# Nanobody side chains at the surface of an archaeal MJ1316 domain

The target was an archaeal protein containing an MJ1316 RNA cyclic group end recognition domain.

Target sequence: MRTSHRLLLRFYHDPGYDFSRIEVEYVDRGAPGDRSTVRGDRVVALDAQYLEVDAGTHVACIPYHRVRRILYDGETRWQYGDQPGDAGEA

Starting nanobody: EVQLVESGGRLVRTGGSLRLSCAASGSTSSLNSMGWFRQAPGKEREVVALIFIINGNTWHADFVKGRFTISRDNAKNTVYLQMNSLKPEDTAVYYCAAADRYTHKRYWGQGTQVTVSS

Modelled complex:
Amino acid sequence: MRTSHRLLLRFYHDPGYDFSRIEVEYVDRGAPGDRSTVRGDRVVALDAQYLEVDAGTHVACIPYHRVRRILYDGETRWQYGDQPGDAGEA
Amino acid sequence: EVQLVESGGRLVRTGGSLRLSCAASGSTSSLNSMGWFRQAPGKEREVVALIFIINGNTWHADFVKGRFTISRDNAKNTVYLQMNSLKPEDTAVYYCAAADRYTHKRYWGQGTQVTVSS
Repeated sequence: MRTSHRLLLRFYHDPGYDFSRIEVEYVDRGAPGDRSTVRGDRVVALDAQYLEVDAGTHVACIPYHRVRRILYDGETRWQYGDQPGDAGEA
Repeated sequence: EVQLVESGGRLVRTGGSLRLSCAASGSTSSLNSMGWFRQAPGKEREVVALIFIINGNTWHADFVKGRFTISRDNAKNTVYLQMNSLKPEDTAVYYCAAADRYTHKRYWGQGTQVTVSS
């Protein structure tokens, strides 16, 4: 179970948060620094194992194990490496 | 718009079982997910289990894994939470929740109280 996934599910369903204010950084081989960022308003859907994002020409799937940082209003709310099993724990 | 109505919460003994139901009405075709949050007194709301509408995939929080099972009756737009091996720590108000796929609009029910006695 991934803590990053649980946080995204909370942001997506909890009316106390505006999902369009999140940013998700993920491993993207070939991008500058092997990282890319997607804004919450580009997220099409959340699924059990990945999030779907609008990549312009297609819908891309980003597995939760590739997520490295989640920001809300520009503030880091979760970062890979903050605790054991960050990518896979509650 | 979507309306969610929970039912099934009651007092049960430790080790007991309970099934919660959530009936959805309205324009449900664009929902991403439906499922359950809970909130105990003095605690933050926490996600318990979700079903992803398009493909039927499910997600369960670690603290309920092996004890709770989410399911859906597609024909009736009803989501269930089967709760087994209940513990006093499961005492909370359980809320049905849903989110729209593209707009991210959120829907919440009124909640149903589950109380687990020692």

Residues are numbered sequentially along each chain, without an antibody numbering scheme. The site included a target helix carrying H5, L9, Y12 and H13, the loop after it, and a stretch of strand and loop from V43 to A48. The nanobody met it with its binding loops, CDR1, CDR2 and CDR3, and part of its framework.

All structures and binding effects here are model predictions, and experiments might show something different. Each variant was made from, and compared with, the best design up to that point, called the parent.

## 1. R106T

In the binder's CDR3, R106 hydrogen-bonded to the target backbone at F11, Y12 and Y17 and rested against H13. With threonine there, the variant was predicted to bind far worse. No reliable pose emerged, but threonine is probably too short to reach the backbone oxygens that arginine can bridge.

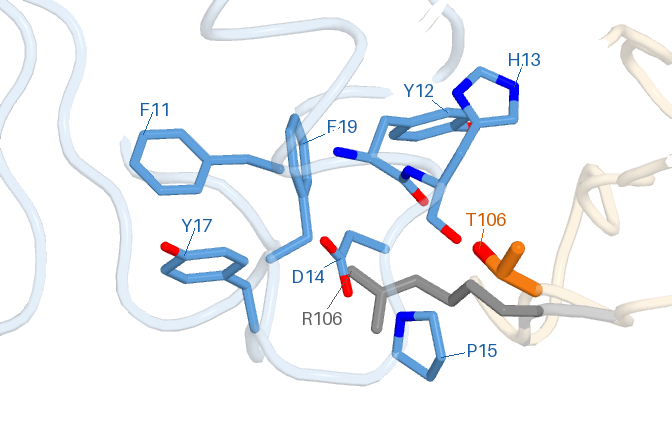
R106T overlaid on the parent's pose, with the old side chain gray, the new one orange, and target residues including F11, Y12, H13 and Y17 blue. Dashes in these pictures mark polar contacts in a single prediction; the text counts only contacts that most of the models share.

## 2. F52K

Lysine replaced the binder's F52, a CDR2 residue that lay against target L9, L46, D47 and A48. Predicted binding was far worse, and the complex could not be modelled with confidence. A flexible, charged side chain is likely a poor substitute for a flat ring beside leucines.

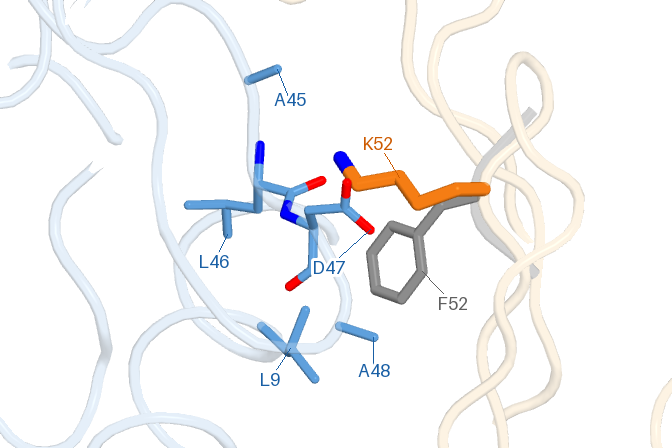
F52K overlaid on the parent's pose, near target L9, L46, D47 and A48.

## 3. S33D and H104D

Two binder residues became aspartate. S33 in CDR1 had touched and hydrogen-bonded to target H13, while H104 in CDR3 had contacted target Y12 and F19 and bonded to the V43 backbone. The pair was predicted to bind far worse and gave no dependable pose. Aspartate has no ring and normally cannot donate a side-chain hydrogen bond, so either change could have been responsible.

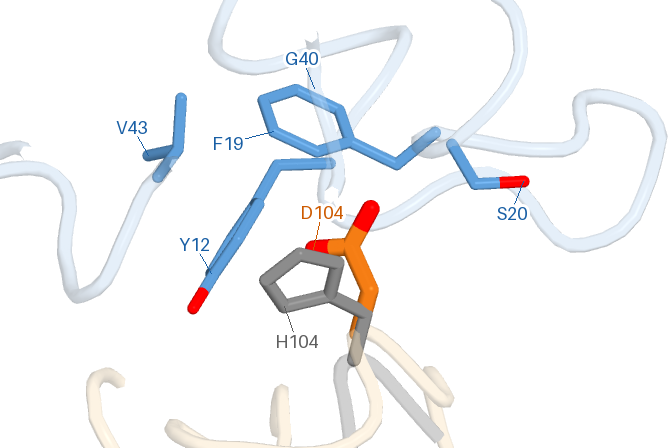
H104D overlaid on the parent's pose, near target Y12, F19 and V43.

## 4. T28I

The binder's T28, in CDR1, had no lasting contact with the target. The isoleucine variant was predicted to bind better and became the parent. I28 made no consistent contact either, but binder Y102 gained a backbone-to-backbone hydrogen bond with target V44. An indirect effect on loop positioning is possible, though the contacts do not establish a cause.

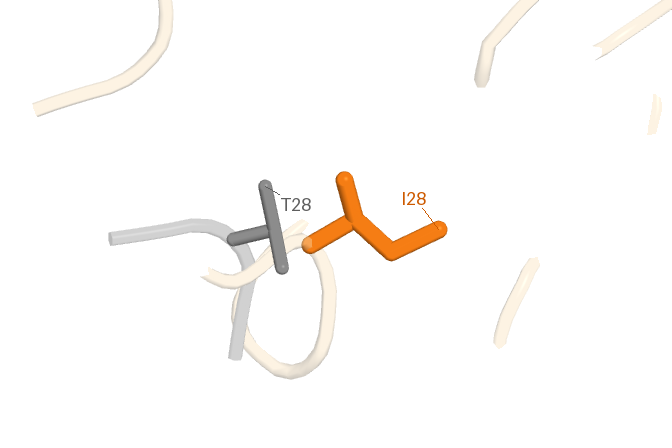
T28I, with no target residue near enough to draw.

## 5. H104Y

Tyrosine took the place of binder H104, which sat against target Y12 and F19 and bonded to the V43 backbone. The model predicted far worse binding.

Y104 kept those contacts, touched target D41 and bonded to the G40 backbone. Binder S33 and R106 also gained contacts. However, binder Y102 lost its backbone bond to target V44, and binder N32 and E44 no longer packed against target A45 and R10, respectively. The larger ring may have shifted the surrounding interface, at a cost that its new contacts did not repay.

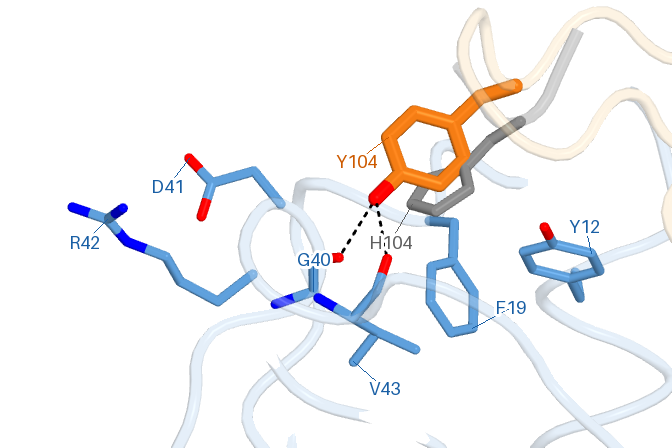
H104Y beside target Y12, F19, G40, D41 and V43.

## 6. F52N and R101S

This variant changed binder F52, which covered the target patch around L9 and L46, and binder R101, which touched target A45 and formed a salt bridge with E52. It was predicted to bind far worse, with no clear placement on the target. Losing the ring, the charge pair or both could account for this.

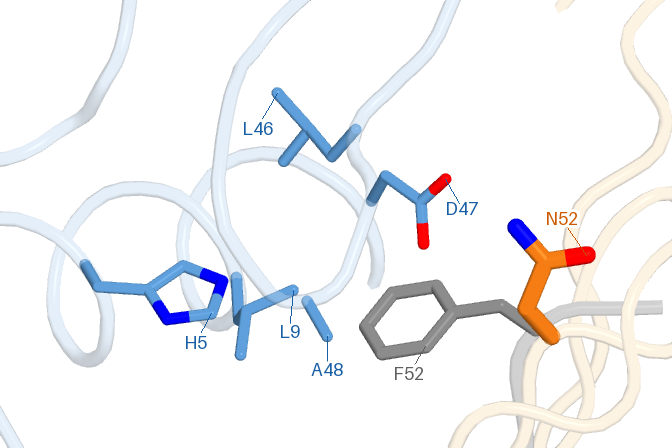
F52N overlaid on the parent's pose, near target H5, L9 and L46.

## 7. R106N

Asparagine replaced binder R106, the partner of the target backbone at F11, Y12 and Y17. Computed binding was far worse and the pose uncertain. Asparagine can donate hydrogen bonds, so the result suggests that arginine's reach or positive charge also mattered.

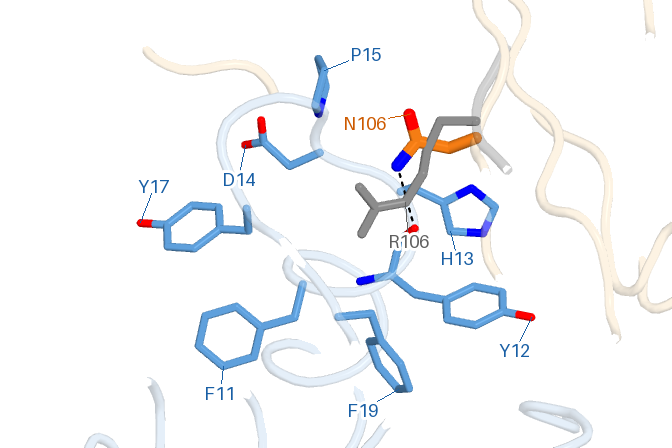
R106N beside target F11, Y12, H13 and Y17.

## 8. A99G

In CDR3, binder A99 was tucked against target Y12 and H13. Changing it to glycine made predicted binding far worse and left no trustworthy pose. Removing the methyl group may have opened a gap beside those rings or made the loop too flexible.

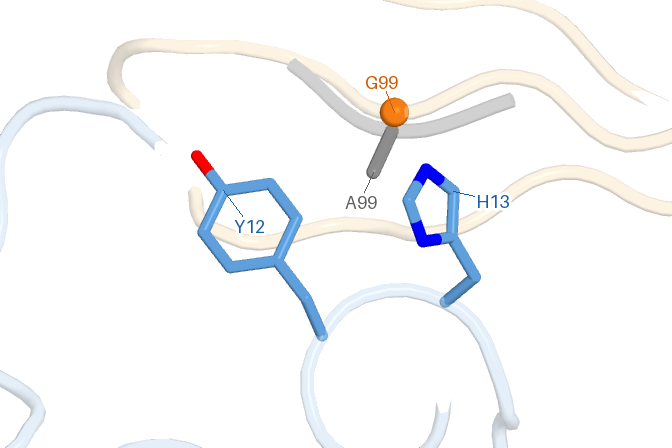
A99G overlaid on the parent's pose, near target Y12 and H13.

## 9. L50W

The binder's L50, in CDR2, contacted target L9 and H13 and was exchanged for tryptophan. This variant was predicted to bind far worse. The model did not settle on a complex, perhaps because the bulky indole could not fit where leucine met the helix.

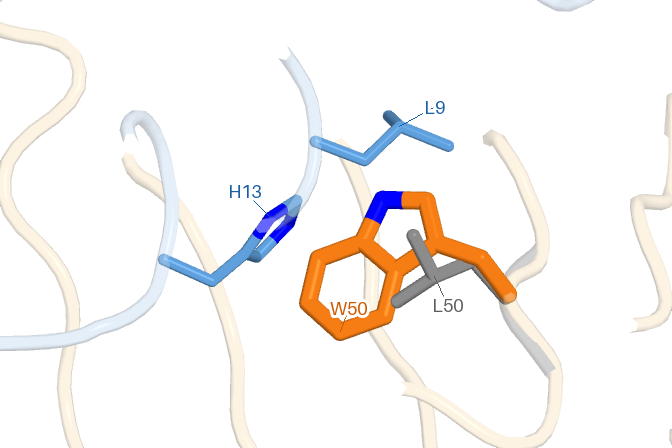
L50W overlaid on the parent's pose, near target L9 and H13.

## 10. R106S

Serine was substituted for binder R106, which lay against target H13 and bonded to the nearby backbone. The prediction was for far worse binding.

S106 touched target H13 and P15 but made none of arginine's hydrogen bonds. Binder S33 and H104 gained some packing and E44 lost some, while binder D100 and Y102 lost their backbone bonds to target Y12 and V44, respectively. Arginine therefore seemed to help seat the rest of CDR3.

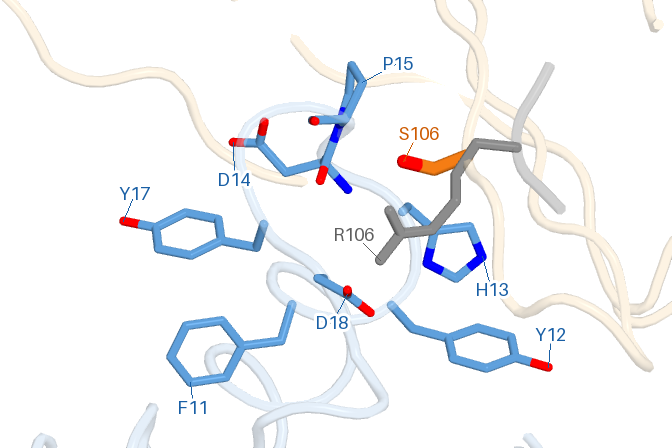
R106S beside target Y12, H13, P15 and Y17.

## 11. A99S

This change added a hydroxyl to binder A99, next to target Y12 and H13. Modelled binding became far worse, with no convincing pose. Serine is small, but burying its polar group without a good partner may have been costly.

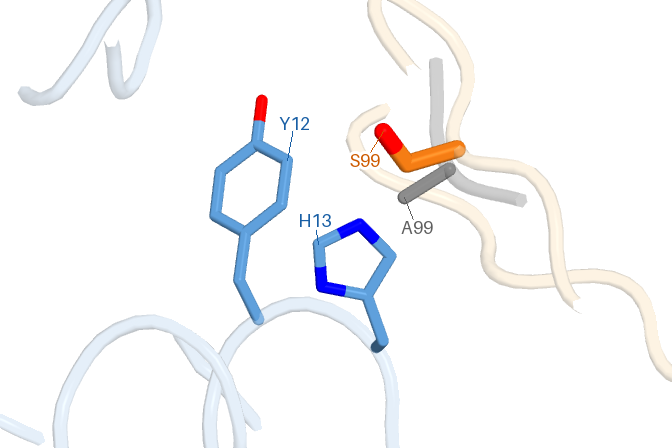
A99S overlaid on the parent's pose, near target Y12 and H13.

## 12. A99H

Histidine replaced the same binder alanine against target Y12 and H13. The variant was predicted to bind worse, though the drop was smaller than with glycine or serine.

H99 touched and hydrogen-bonded to target Y12 but did not contact H13. Binder N32 lost its packing with target Y12 and A45, and binder D100 lost its backbone bond to Y12. The ring's own interactions may have partly offset the disturbance to its neighbours.

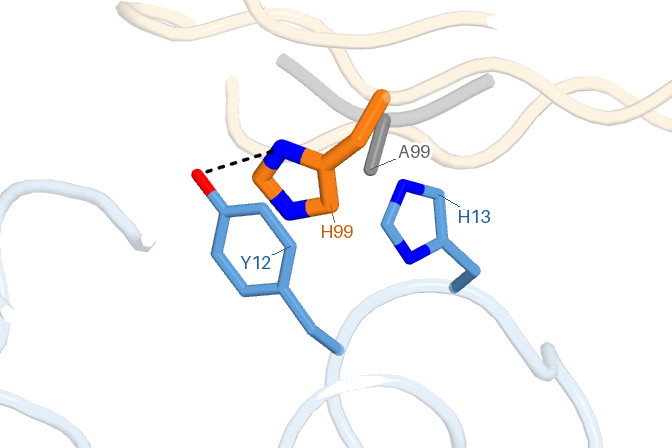
A99H beside target Y12 and H13.

## 13. F52Y and I54S

Both changes lay in the binder's CDR2, where F52 met target L9, L46, D47 and A48, and I54 had no persistent partner. Together they were predicted to bind better, and both were carried forward with T28I.

Y52 preserved the ring's contacts and added a hydrogen bond to target H5, while S54 made no stable contact. The new bond is a plausible explanation, but replacing a possibly exposed isoleucine could also have helped. Neither change was tested alone.

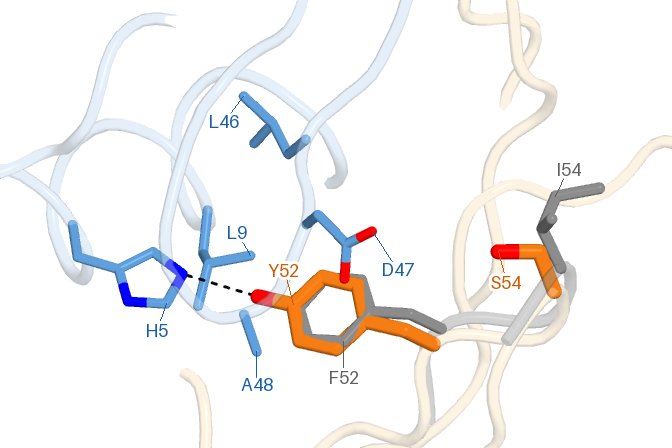
F52Y and I54S with target H5, L9, L46, D47 and A48.

## 14. D100V

Binder D100, in CDR3, bonded to target Y12 through its backbone. Valine left predicted binding about the same, and the parent was retained. The backbone bond survived, as might be expected for a contact that does not use the side chain, although binder N32 stopped packing against target L46.

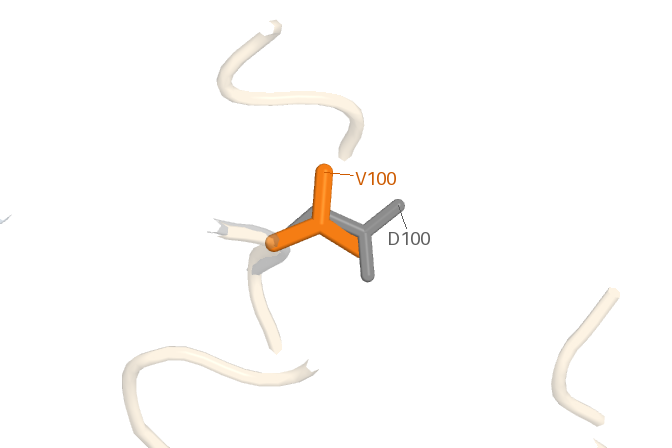
D100V, with no target residue close enough to show.

## 15. N57Y

In CDR2, binder N57 rested against target A48. With tyrosine in its place, the design was predicted to bind far worse. There was no reliable pose to inspect, so crowding of the target loop by the larger ring is only a possible explanation.

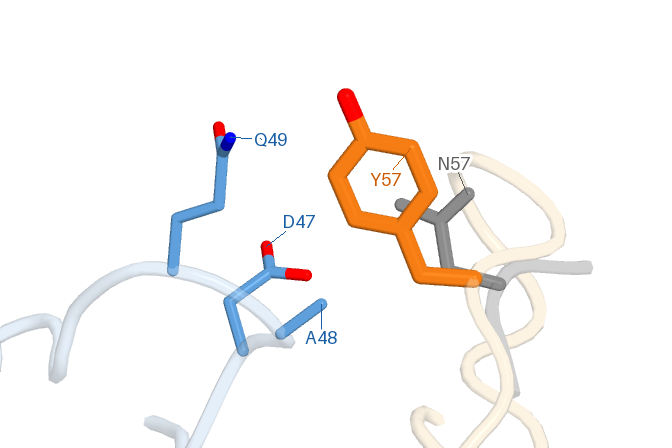
N57Y beside target D47, A48 and Q49.

## 16. R106T

Threonine replaced binder R106 in the parent now carrying T28I, F52Y and I54S, where arginine still bonded to the target backbone at F11, Y12 and Y17. Predicted binding was again far worse and the placement unresolved. The gains elsewhere apparently could not compensate for losing arginine.

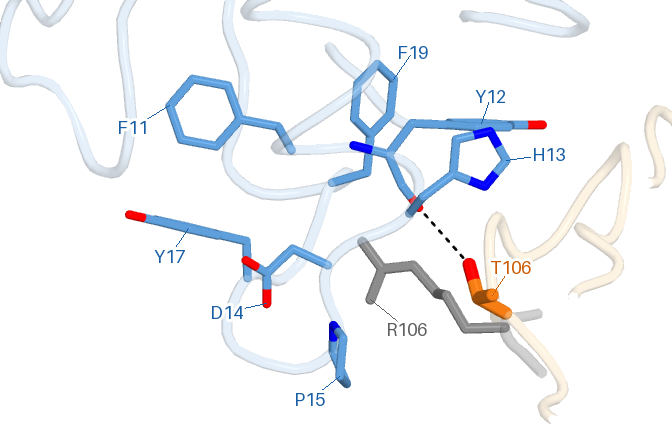
R106T beside target F11, Y12, H13 and Y17.

## 17. A99Y and H104W

Binder A99, against target Y12 and H13, became tyrosine, and binder H104, against target Y12, F19 and V43, became tryptophan. The combination was predicted to bind far worse and yielded no credible complex. Larger rings may have crowded target Y12, but their separate effects are unknown.

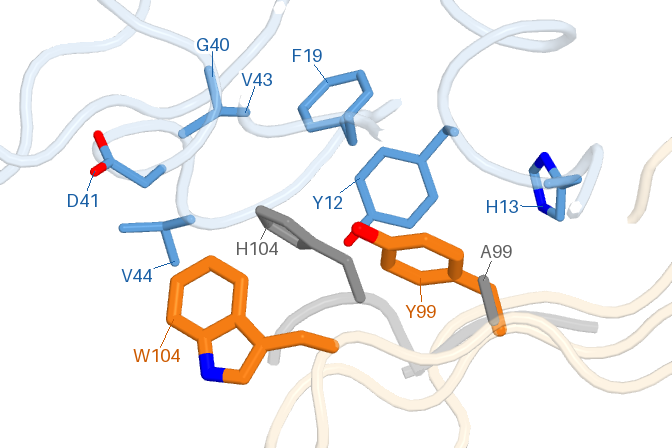
A99Y and H104W overlaid on the parent's pose, near target Y12, H13, F19 and V43.

## 18. N32G and H104E

In CDR1, binder N32 touched target Y12, A45 and L46 and bonded to the L46 backbone. It became glycine, while binder H104, beside target Y12 and F19, became glutamate. Far worse binding was predicted, without a well-defined pose. Each change removed a side chain that combined packing with a bond to the target backbone, so either might explain the loss.

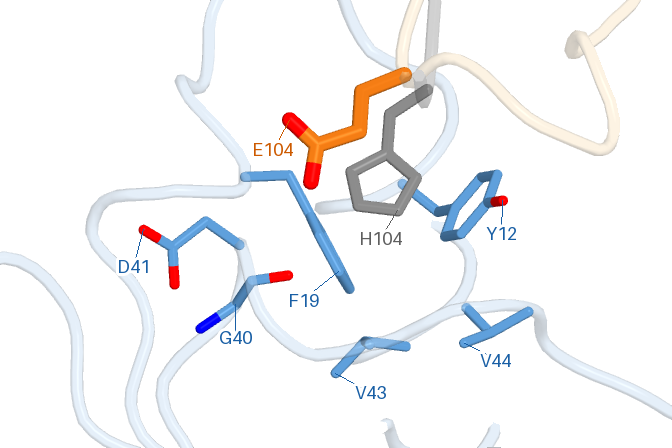
H104E overlaid on the parent's pose, near target Y12, F19 and V43.

## 19. D100T

Threonine replaced binder D100, whose backbone bonded to target Y12. This variant was predicted to bind better, and the change was kept. The bond remained, and binder N32 lost its packing against target L46. Valine had produced the same pattern without a benefit, so the contacts do not explain threonine's advantage.

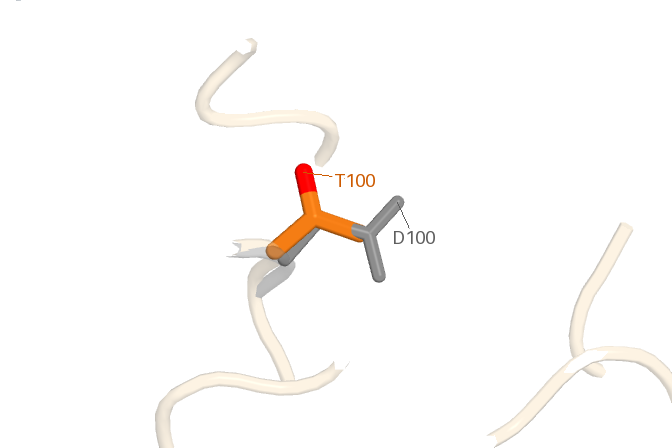
D100T, with no target residue within drawing range.

## The resulting design

The best design carried T28I, F52Y, I54S and D100T. It was predicted to bind far better than the starting nanobody, and its interface was modelled with confidence.

Final sequence: EVQLVESGGRLVRTGGSLRLSCAASGSISSLNSMGWFRQAPGKEREVVALIYISNGNTWHADFVKGRFTISRDNAKNTVYLQMNSLKPEDTAVYYCAAATRYTHKRYWGQGTQVTVSS

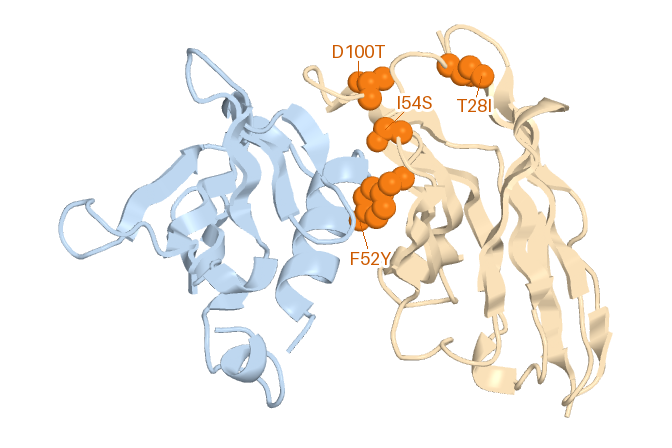
The whole final complex, with the target pale blue, the binder pale orange, and side chains that differ from the start as orange spheres.

## What this target wants from a binder

The predictions favor a CDR3 fitted closely around target Y12 and H13. On the binder, that means arginine at 106 to reach the target backbone, alanine at 99 for compact nonpolar packing, and histidine at 104 to combine a modest ring with a hydrogen bond.

In CDR2, they favor leucine at 50, asparagine at 57 and an aromatic ring at 52 over target L9 and L46. The best version paired binder Y52, bonded to target H5, with S54. Isoleucine at 28 and threonine at 100 are also favored, although neither side chain made a lasting target contact.

The predictions argue against short side chains at binder position 106, glycine, serine or histidine at 99, lysine at 52, and large rings at 50, 57 or 104. Acidic residues at 104 also fared badly, though they were tried only alongside other changes.